The target is a response regulator receiver protein from Nostocales.

Target sequence: MDRIIKRILICDDNADNSFLLQAILEAEEREIEIADSGAAVLTKIETDSDSTDLLILDVMMPEMDGYEIAQRIRQSDKFQSLPILLVTGISEDYSQNYRDVKVDGLIRKPIDIDLVIAQVEAILHPSL

Starting minibinder: MSAAERLRRALRAIQEFLERREERRRRAGRKGGLSPRARAELLAMLESLSRREDVNSDEEIRAMVRSLLEKYAREP

In silico complex, binder last:
């Protein structure tokens, strides 16, 4: 199913961070939705399973970190192909968790603006 | 779209977001800029950009990066 407008769900518990990343990624061909918790992400994808083309998860969140969210999503066969990008700080812990959970890539902080846009475009439009 | 065009679009969008956020807070009688965490992340992104040769060779991008750095490096 190829929608003309792609939908990205960003999960970060900090609203200013969410809006900064939204400002970077927003375009005519993309729509951004923001969730402020892992529970909100899980509820959204389960109720509107066809509404999200890419999930971007901040790793460092207080209740449920981004790796845990990704792991729960991958427990369902329905979401094995949902693209997931993790946003990570400079921490060695992410590399061990990354190998244990299938994700489509990492965005390392500090965010490289044009690189993150290119990563997102490659995922949403892989048949260039 | 070229890397330079992606950067210009993103930087303009960031500026517009920040201006709208400041206006909304001013109308509500609120003080303060970005949260400390978001400010630190914005500054780190901009400082990383400011060190790139391709950024420094583009007058418009360089000016945008410098303007944002100057504004947000001073705010608590």

All structures and binding changes here are computed, not measured.

## Mutant 1

Binder Leu34 rests on target Asp16, and binder Ala44 on target Pro110. Does L34Q+A44L send binding up, down, or leave it flat?

Prediction: Down. Gln34 still meets target Asp16, but Leu44 only grazes target Ile90 and Pro110, so its extra bulk seems to buy nothing.

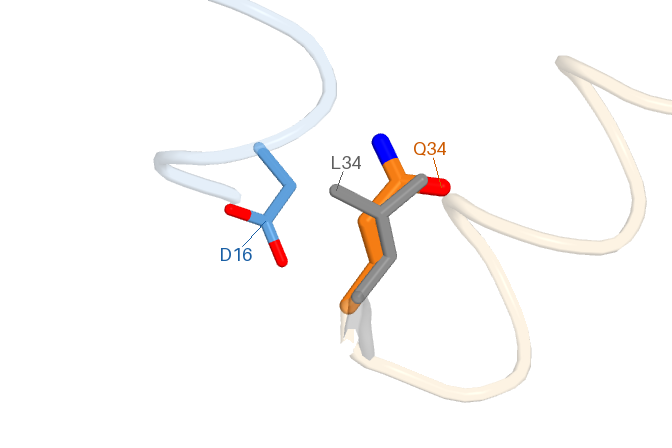
L34Q beside target Asp16, with the old side chain gray, the new orange and target residues blue. Throughout, dashed lines are the polar contacts of just the one model drawn; a bond that most other predictions lack is treated as absent in the text.

## Mutant 2

Binder Arg37 forms salt bridges with target Asp13 and Asp58, as binder Arg52 does with target Asp112 and Asp114. Is R37Q+R52A a downgrade?

Prediction: Yes, a downgrade. These bridges vanish, suggesting that both acidic patches prefer a positive partner.

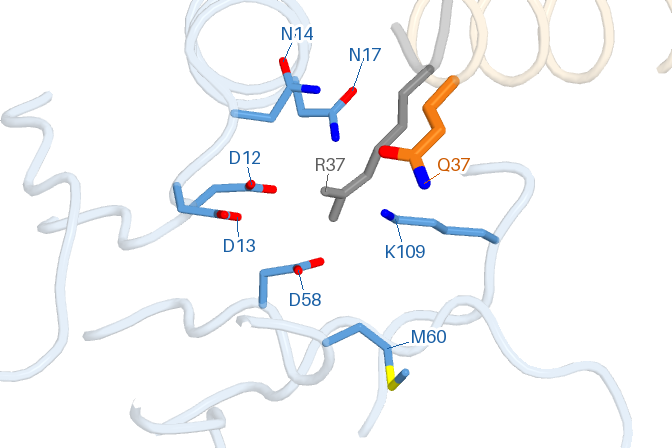
R37Q near target Asp13, Asn14 and Asp58.

## Mutant 3

The binder's Arg21, Arg37 and Glu41 pair with target Asp16, Asp13 and Lys109, respectively. Does R21H+R37A+E41R reduce affinity?

Prediction: Yes, affinity seems to fall sharply. No reliable binding geometry emerges; lost charge pairing is a plausible cause.

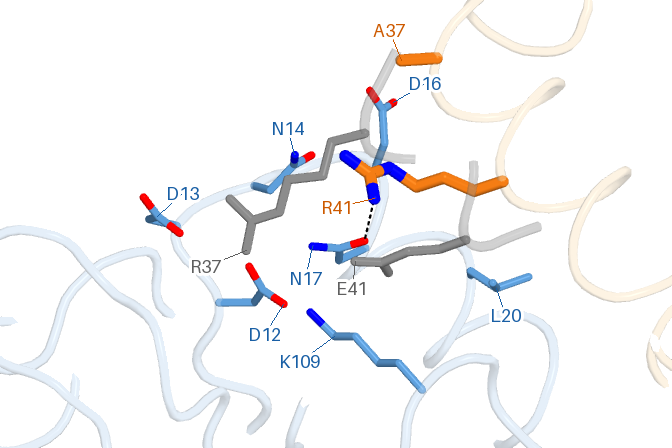
E41R+R37A near target Asp13, Asn17 and Lys109.

## Mutant 4

Binder Ala10 grazes target Ile24, Ile113 and Ile117; binder Arg21 pairs with target Asp16. True or false: A10M+R21K favors binding?

Prediction: False; binding is about unchanged. Lys21 keeps the bridge and Met10 packs against target Ala23, Ile24 and Ile113, but losses elsewhere may offset that gain.

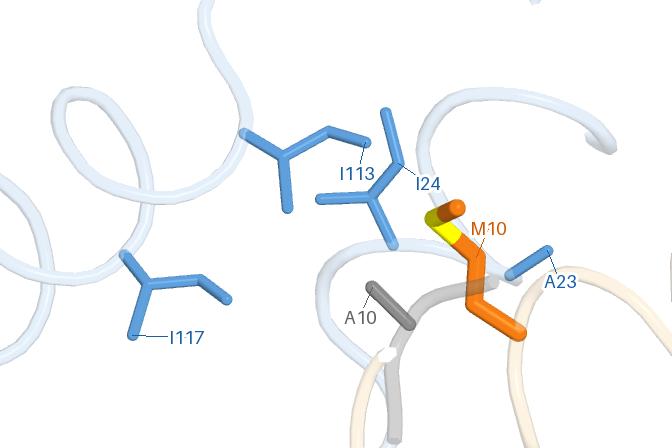
A10M among target Ala23, Ile24, Ile113 and Ile117.

## Mutant 5

Binder Leu7 contacts target Ile113 and Asp114; binder Glu41 engages target Asn17 and Lys109. Would one anticipate weaker binding from L7I+E41N?

Prediction: No, better binding, and both mutations carry forward. Ile7 keeps the same partners, while Asn41 loses a salt bridge but retains the hydrogen bond to target Asn17. The binder's first helix gains packing through Ala3, Arg6 and Ala10, perhaps explaining the improvement.

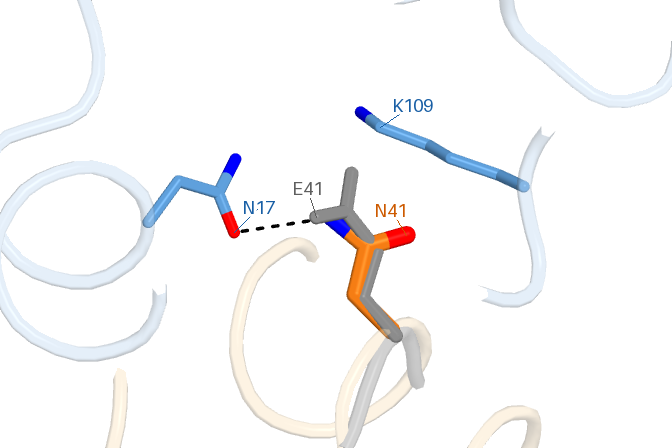
E41N beside target Asn17 and Lys109.

## Mutant 6

Binder Leu11 touches target Ile113, binder Arg21 pairs with target Asp16, and binder Ser35 hydrogen-bonds to target Asn14 and Asp16. Does L11V+R21M+S35A improve affinity?

Prediction: No, much poorer affinity. The binder's placement becomes uncertain, possibly because polar anchors are removed.

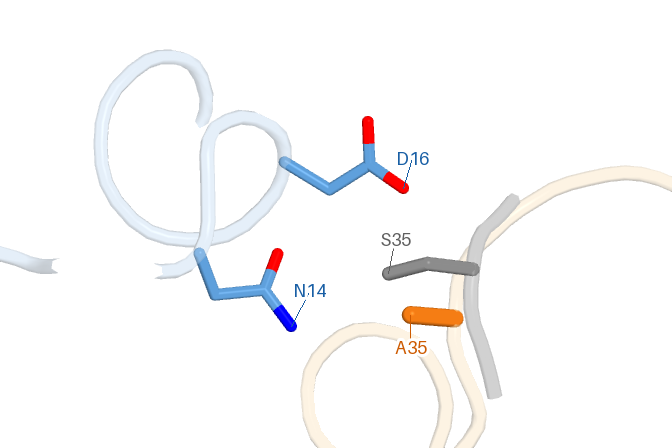
S35A beside target Asn14 and Asp16.

## Mutant 7

Binder Arg21 bridges to target Asp16, and binder Leu42 brushes target Leu20. Up, down, or flat for R21Y+L42A?

Prediction: Far down. Tyr21 substitutes a hydrogen bond, Ala42 makes little contact, and the binder shifts. A neutral side chain may hold the aspartate less firmly.

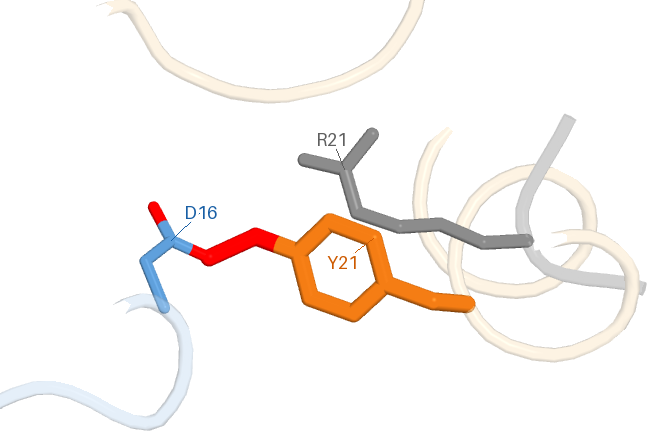
R21Y beside target Asp16.

## Mutant 8

The binder's Ile14, Leu34 and Arg52 meet target Ile24, Asp16 and Asp114, respectively. Should I14V+L34F+R52N count as a downgrade?

Prediction: Yes, a large one. Phe34 adds contact with target Leu20, but Val14 packs loosely and Asn52 loses the salt bridge, probably outweighing that addition.

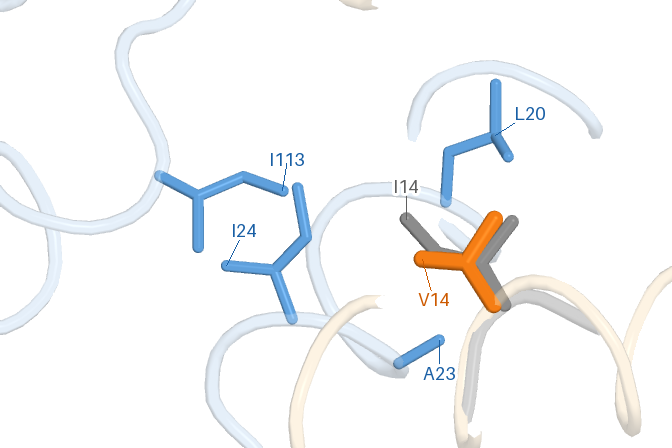
I14V near target Leu20, Ala23 and Ile24.

## Mutant 9

Binder Arg6 pairs with target Glu121, while binder Ile7 and Ala10 lean on target Ile113. Does R6Y+I7Y+A10V reduce affinity?

Prediction: Yes, apparently by a lot. The binder moves, with Tyr6 hydrogen-bonding to the backbone of target Ile24 and Tyr7 to target Asp114. These bonds seem poor compensation for the lost bridge and altered packing.

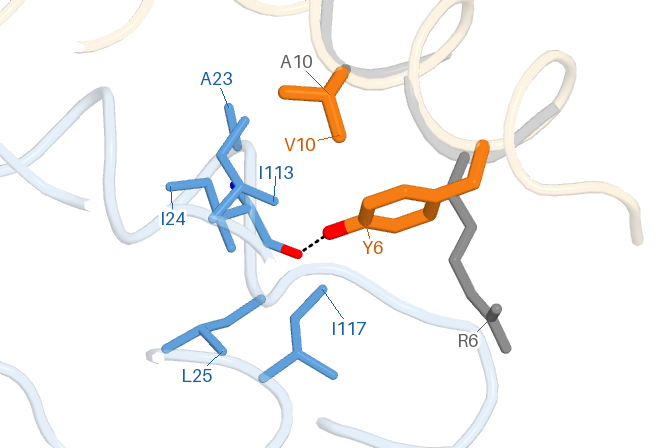
R6Y+A10V near target Ala23, Ile24 and Ile117, with the old binder laid onto the new pose.

## Mutant 10

Binder Ile7 and Arg52 contact target Asp114; binder Phe17 covers target Phe19 and Leu20. True or false: I7R+F17D+R52L favors binding?

Prediction: False; it disfavors binding. Arg7 gains a bridge to target Asp114 as Leu52 loses one. Asp17 retains only target Phe19, likely a poor neighbor for a carboxylate.

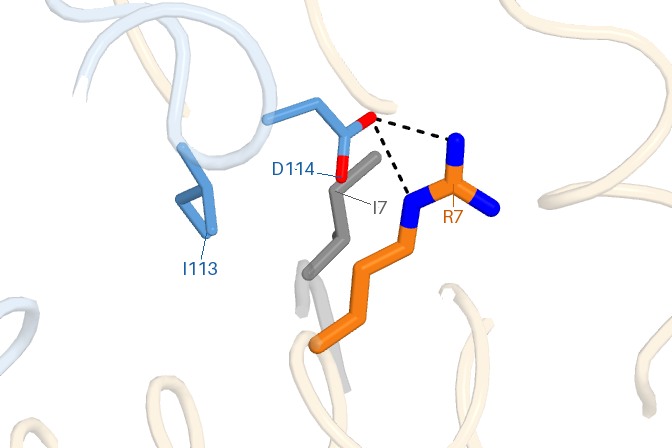
I7R beside target Ile113 and Asp114.

## Mutant 11

Binder Phe17 and, lightly, Leu42 touch target Leu20; binder Leu34 meets target Asp16. Would one expect weaker binding from F17W+L34P+L42F?

Prediction: Yes, far weaker. Phe42 packs against target Leu20, but Trp17 leaves it, and binder Arg37 loses its bridge to target Asp13. The larger ring or the loop proline may disturb the fit.

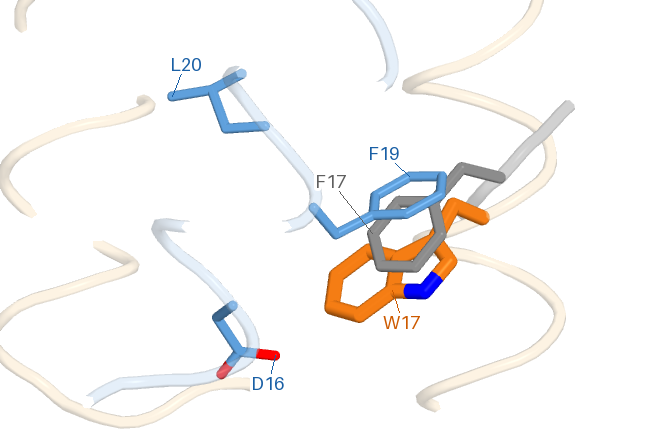
F17W near target Asp16, Phe19 and Leu20.

## Mutant 12

Binder Met45 lies against target Ile111 and Ile113; binder Arg52 pairs with target Asp114. Does M45Y+R52K give better affinity?

Prediction: No, far poorer. Lys52 keeps the bridge, but Tyr45 trades target Ile111 for Leu20 and Ile24. Its rigid ring may displace the binder's first helix, which loses contacts with target Asp114 and Glu121.

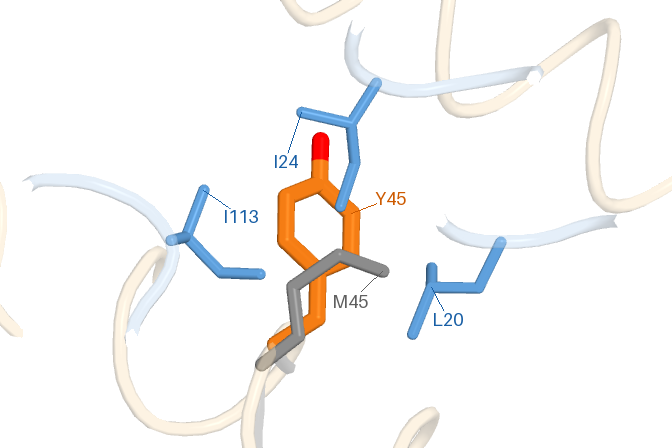
M45Y near target Leu20, Ile24 and Ile113, with the old binder laid onto the new pose.

## Mutant 13

Binder Arg20 and Gly33 have no stable target partners, and binder Leu42 only skims target Leu20. Up, down, or flat for R20W+G33D+L42F?

Prediction: Up, making this the best design so far. Phe42 settles against target Leu20, Asp33 grazes target Asp16, and Trp20 remains unengaged. Fuller hydrophobic packing is plausible, though L42F is not isolated and also appears in the much poorer mutant 11.

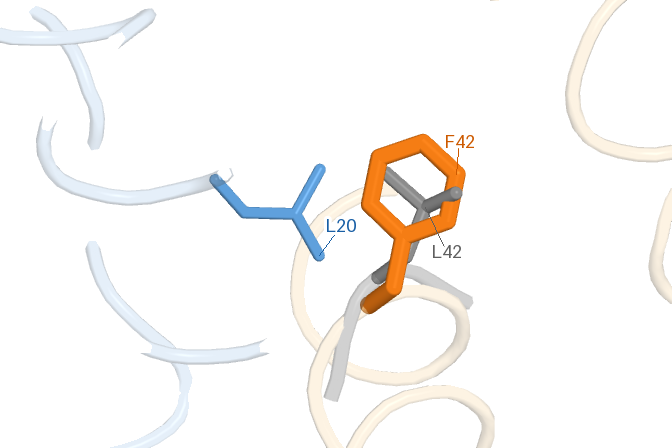
L42F beside target Leu20.

## Mutant 14

Binder Phe17 and Phe42 share target Leu20; binder Arg52 bridges target Asp112 and Asp114. Is F17Y+F42W+R52K a downgrade from the best design so far?

Prediction: Yes, a steep one. Lys52 preserves the bridges and both new rings hydrogen-bond to target Asp16. Their bulk may unseat the binder's first helix, which loses packing against target Asp114.

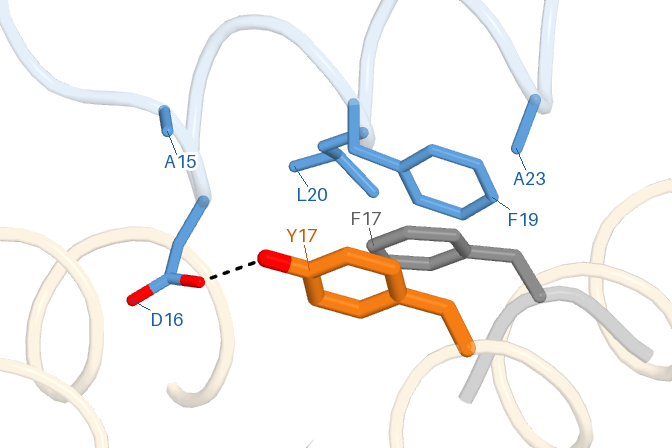
F17Y near target Asp16, Phe19 and Leu20.

## Mutant 15

Binder Ile7 touches target Ile113 and Asp114, and binder Phe17 touches target Phe19 and Leu20. Does I7L+F17W lower affinity?

Prediction: Yes, it seems to drop greatly. Trp17 adds target Asp16, but the binder's first helix again slips from target Asp114. Either change in shape could be responsible.

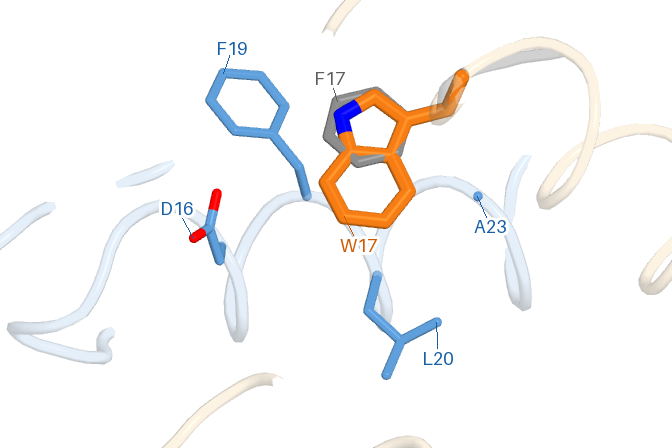
F17W among target Asp16, Phe19, Leu20 and Ala23.

## Mutant 16

Binder Phe17 covers target Phe19 and Leu20, while binder Lys31 and Ser57 lack lasting target contacts. True or false: F17A+K31S+S57R favors binding?

Prediction: True, and all three mutations are kept. Ala17 retains target Phe19, while Ser31 and Arg57 stay unengaged. A smaller residue may let its neighbors approach: binder Leu18 now reaches target Leu20, and binder Arg21 reaches target Phe19.

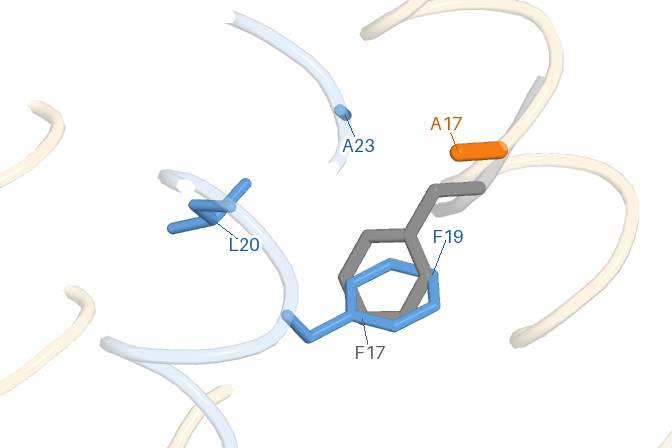
F17A near target Phe19, Leu20 and Ala23.

## Mutant 17

Binder Ala13 brushes target Ala23, and binder Met45 contacts target Ile111 and Ile113. Should we anticipate weaker binding from A13V+M45Y?

Prediction: Yes, much weaker. There is no dependable pose to explain why, but the parallel with mutant 12 casts suspicion on Tyr45.

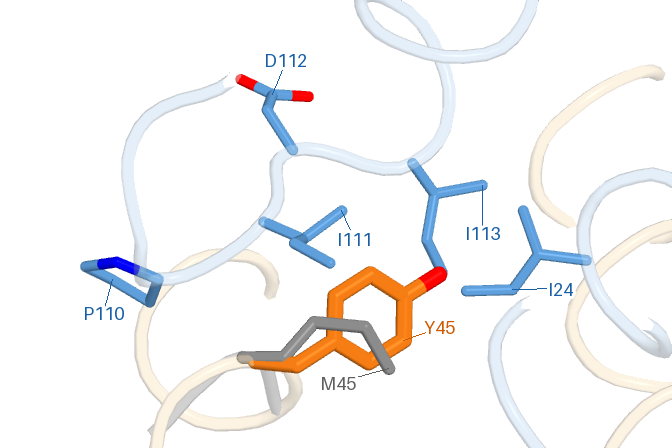
M45Y near target Ile24, Ile111 and Ile113, with the mutant laid onto the earlier design's pose.

## Mutant 18

Binder Ile7 meets target Ile113 and Asp114, binder Ser35 bonds to target Asn14 and Asp16, and binder Ala44 grazes target Pro110. Does I7M+S35T+A44F improve affinity?

Prediction: No, it is far poorer. Thr35 keeps the hydrogen bonds and Phe44 lies against target Lys109 and Pro110. The cost may come from the binder's Met7, Ala3 and Arg6 all losing target Asp114.

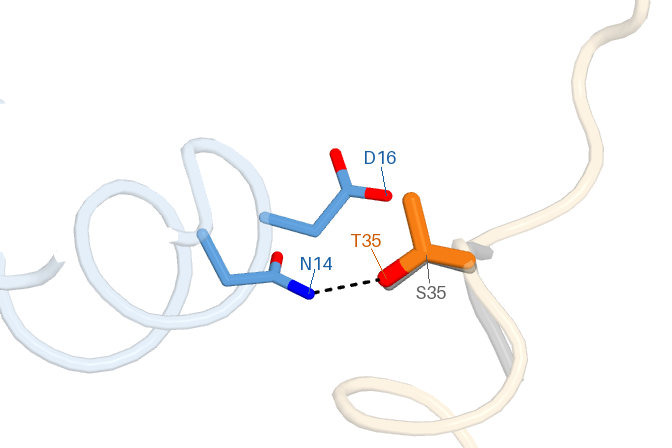
S35T beside target Asn14 and Asp16.

## Mutant 19

The binder's Ala3, Ala10 and Ala17 touch target Asp114, Ile24 and Phe19, respectively. Up, down, or flat for A3R+A10Q+A17R?

Prediction: Down. Gln10 hydrogen-bonds to the backbone of target Ile24 and Arg17 pairs with target Glu26. Yet binder Ile7 and Met45 lose hydrophobic contacts, suggesting that the longer side chains disrupt a close fit.

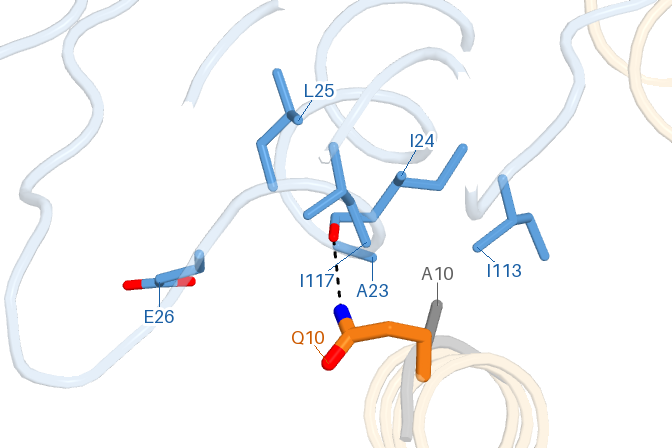
A10Q near target Ile24, Ile113 and Ile117.

## What this target wants

The best design overall is mutant 16, carrying L7I+F17A+R20W+K31S+G33D+E41N+L42F+S57R, and it is predicted to bind far better than the start.

Final sequence: MSAAERIRRALRAIQEALEWREERRRRAGRSGDLSPRARANFLAMLESLSRREDVNRDEEIRAMVRSLLEKYAREP

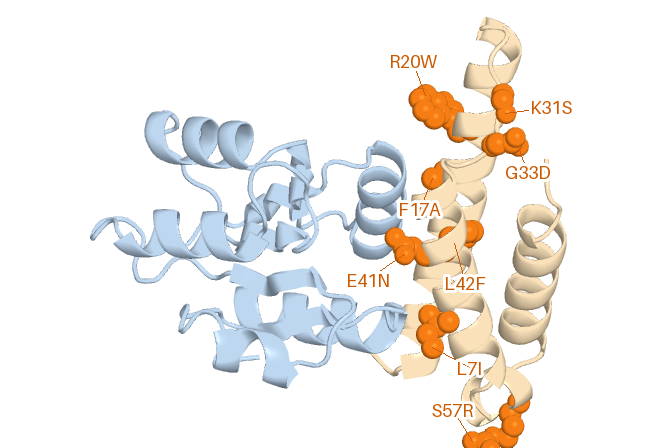
The final complex, with the target pale blue, the binder pale orange and mutated side chains as orange spheres.

The predictions favor a hydrophobic center: binder Ile7, Leu11 and Met45 against target Ile113, binder Ile14 against target Ile24, and binder Leu18 and Phe42 against target Leu20.

Around it, they favor positive binder residues facing acids: Arg6 with target Glu121, Arg21 with target Asp16, Arg37 with target Asp12 and Asp13, and Arg52 with target Asp112 and Asp114. The binder's small, polar Ser35 and Asn41 hydrogen-bond to target Asn14 and Asn17, respectively.

They also favor alanine over bulky rings at binder position 17, and argue against tyrosine at 45, neutralizing those arginines, or loosening the first helix from target Asp114. Because every mutant combines mutations, each preference for a single position remains an inference.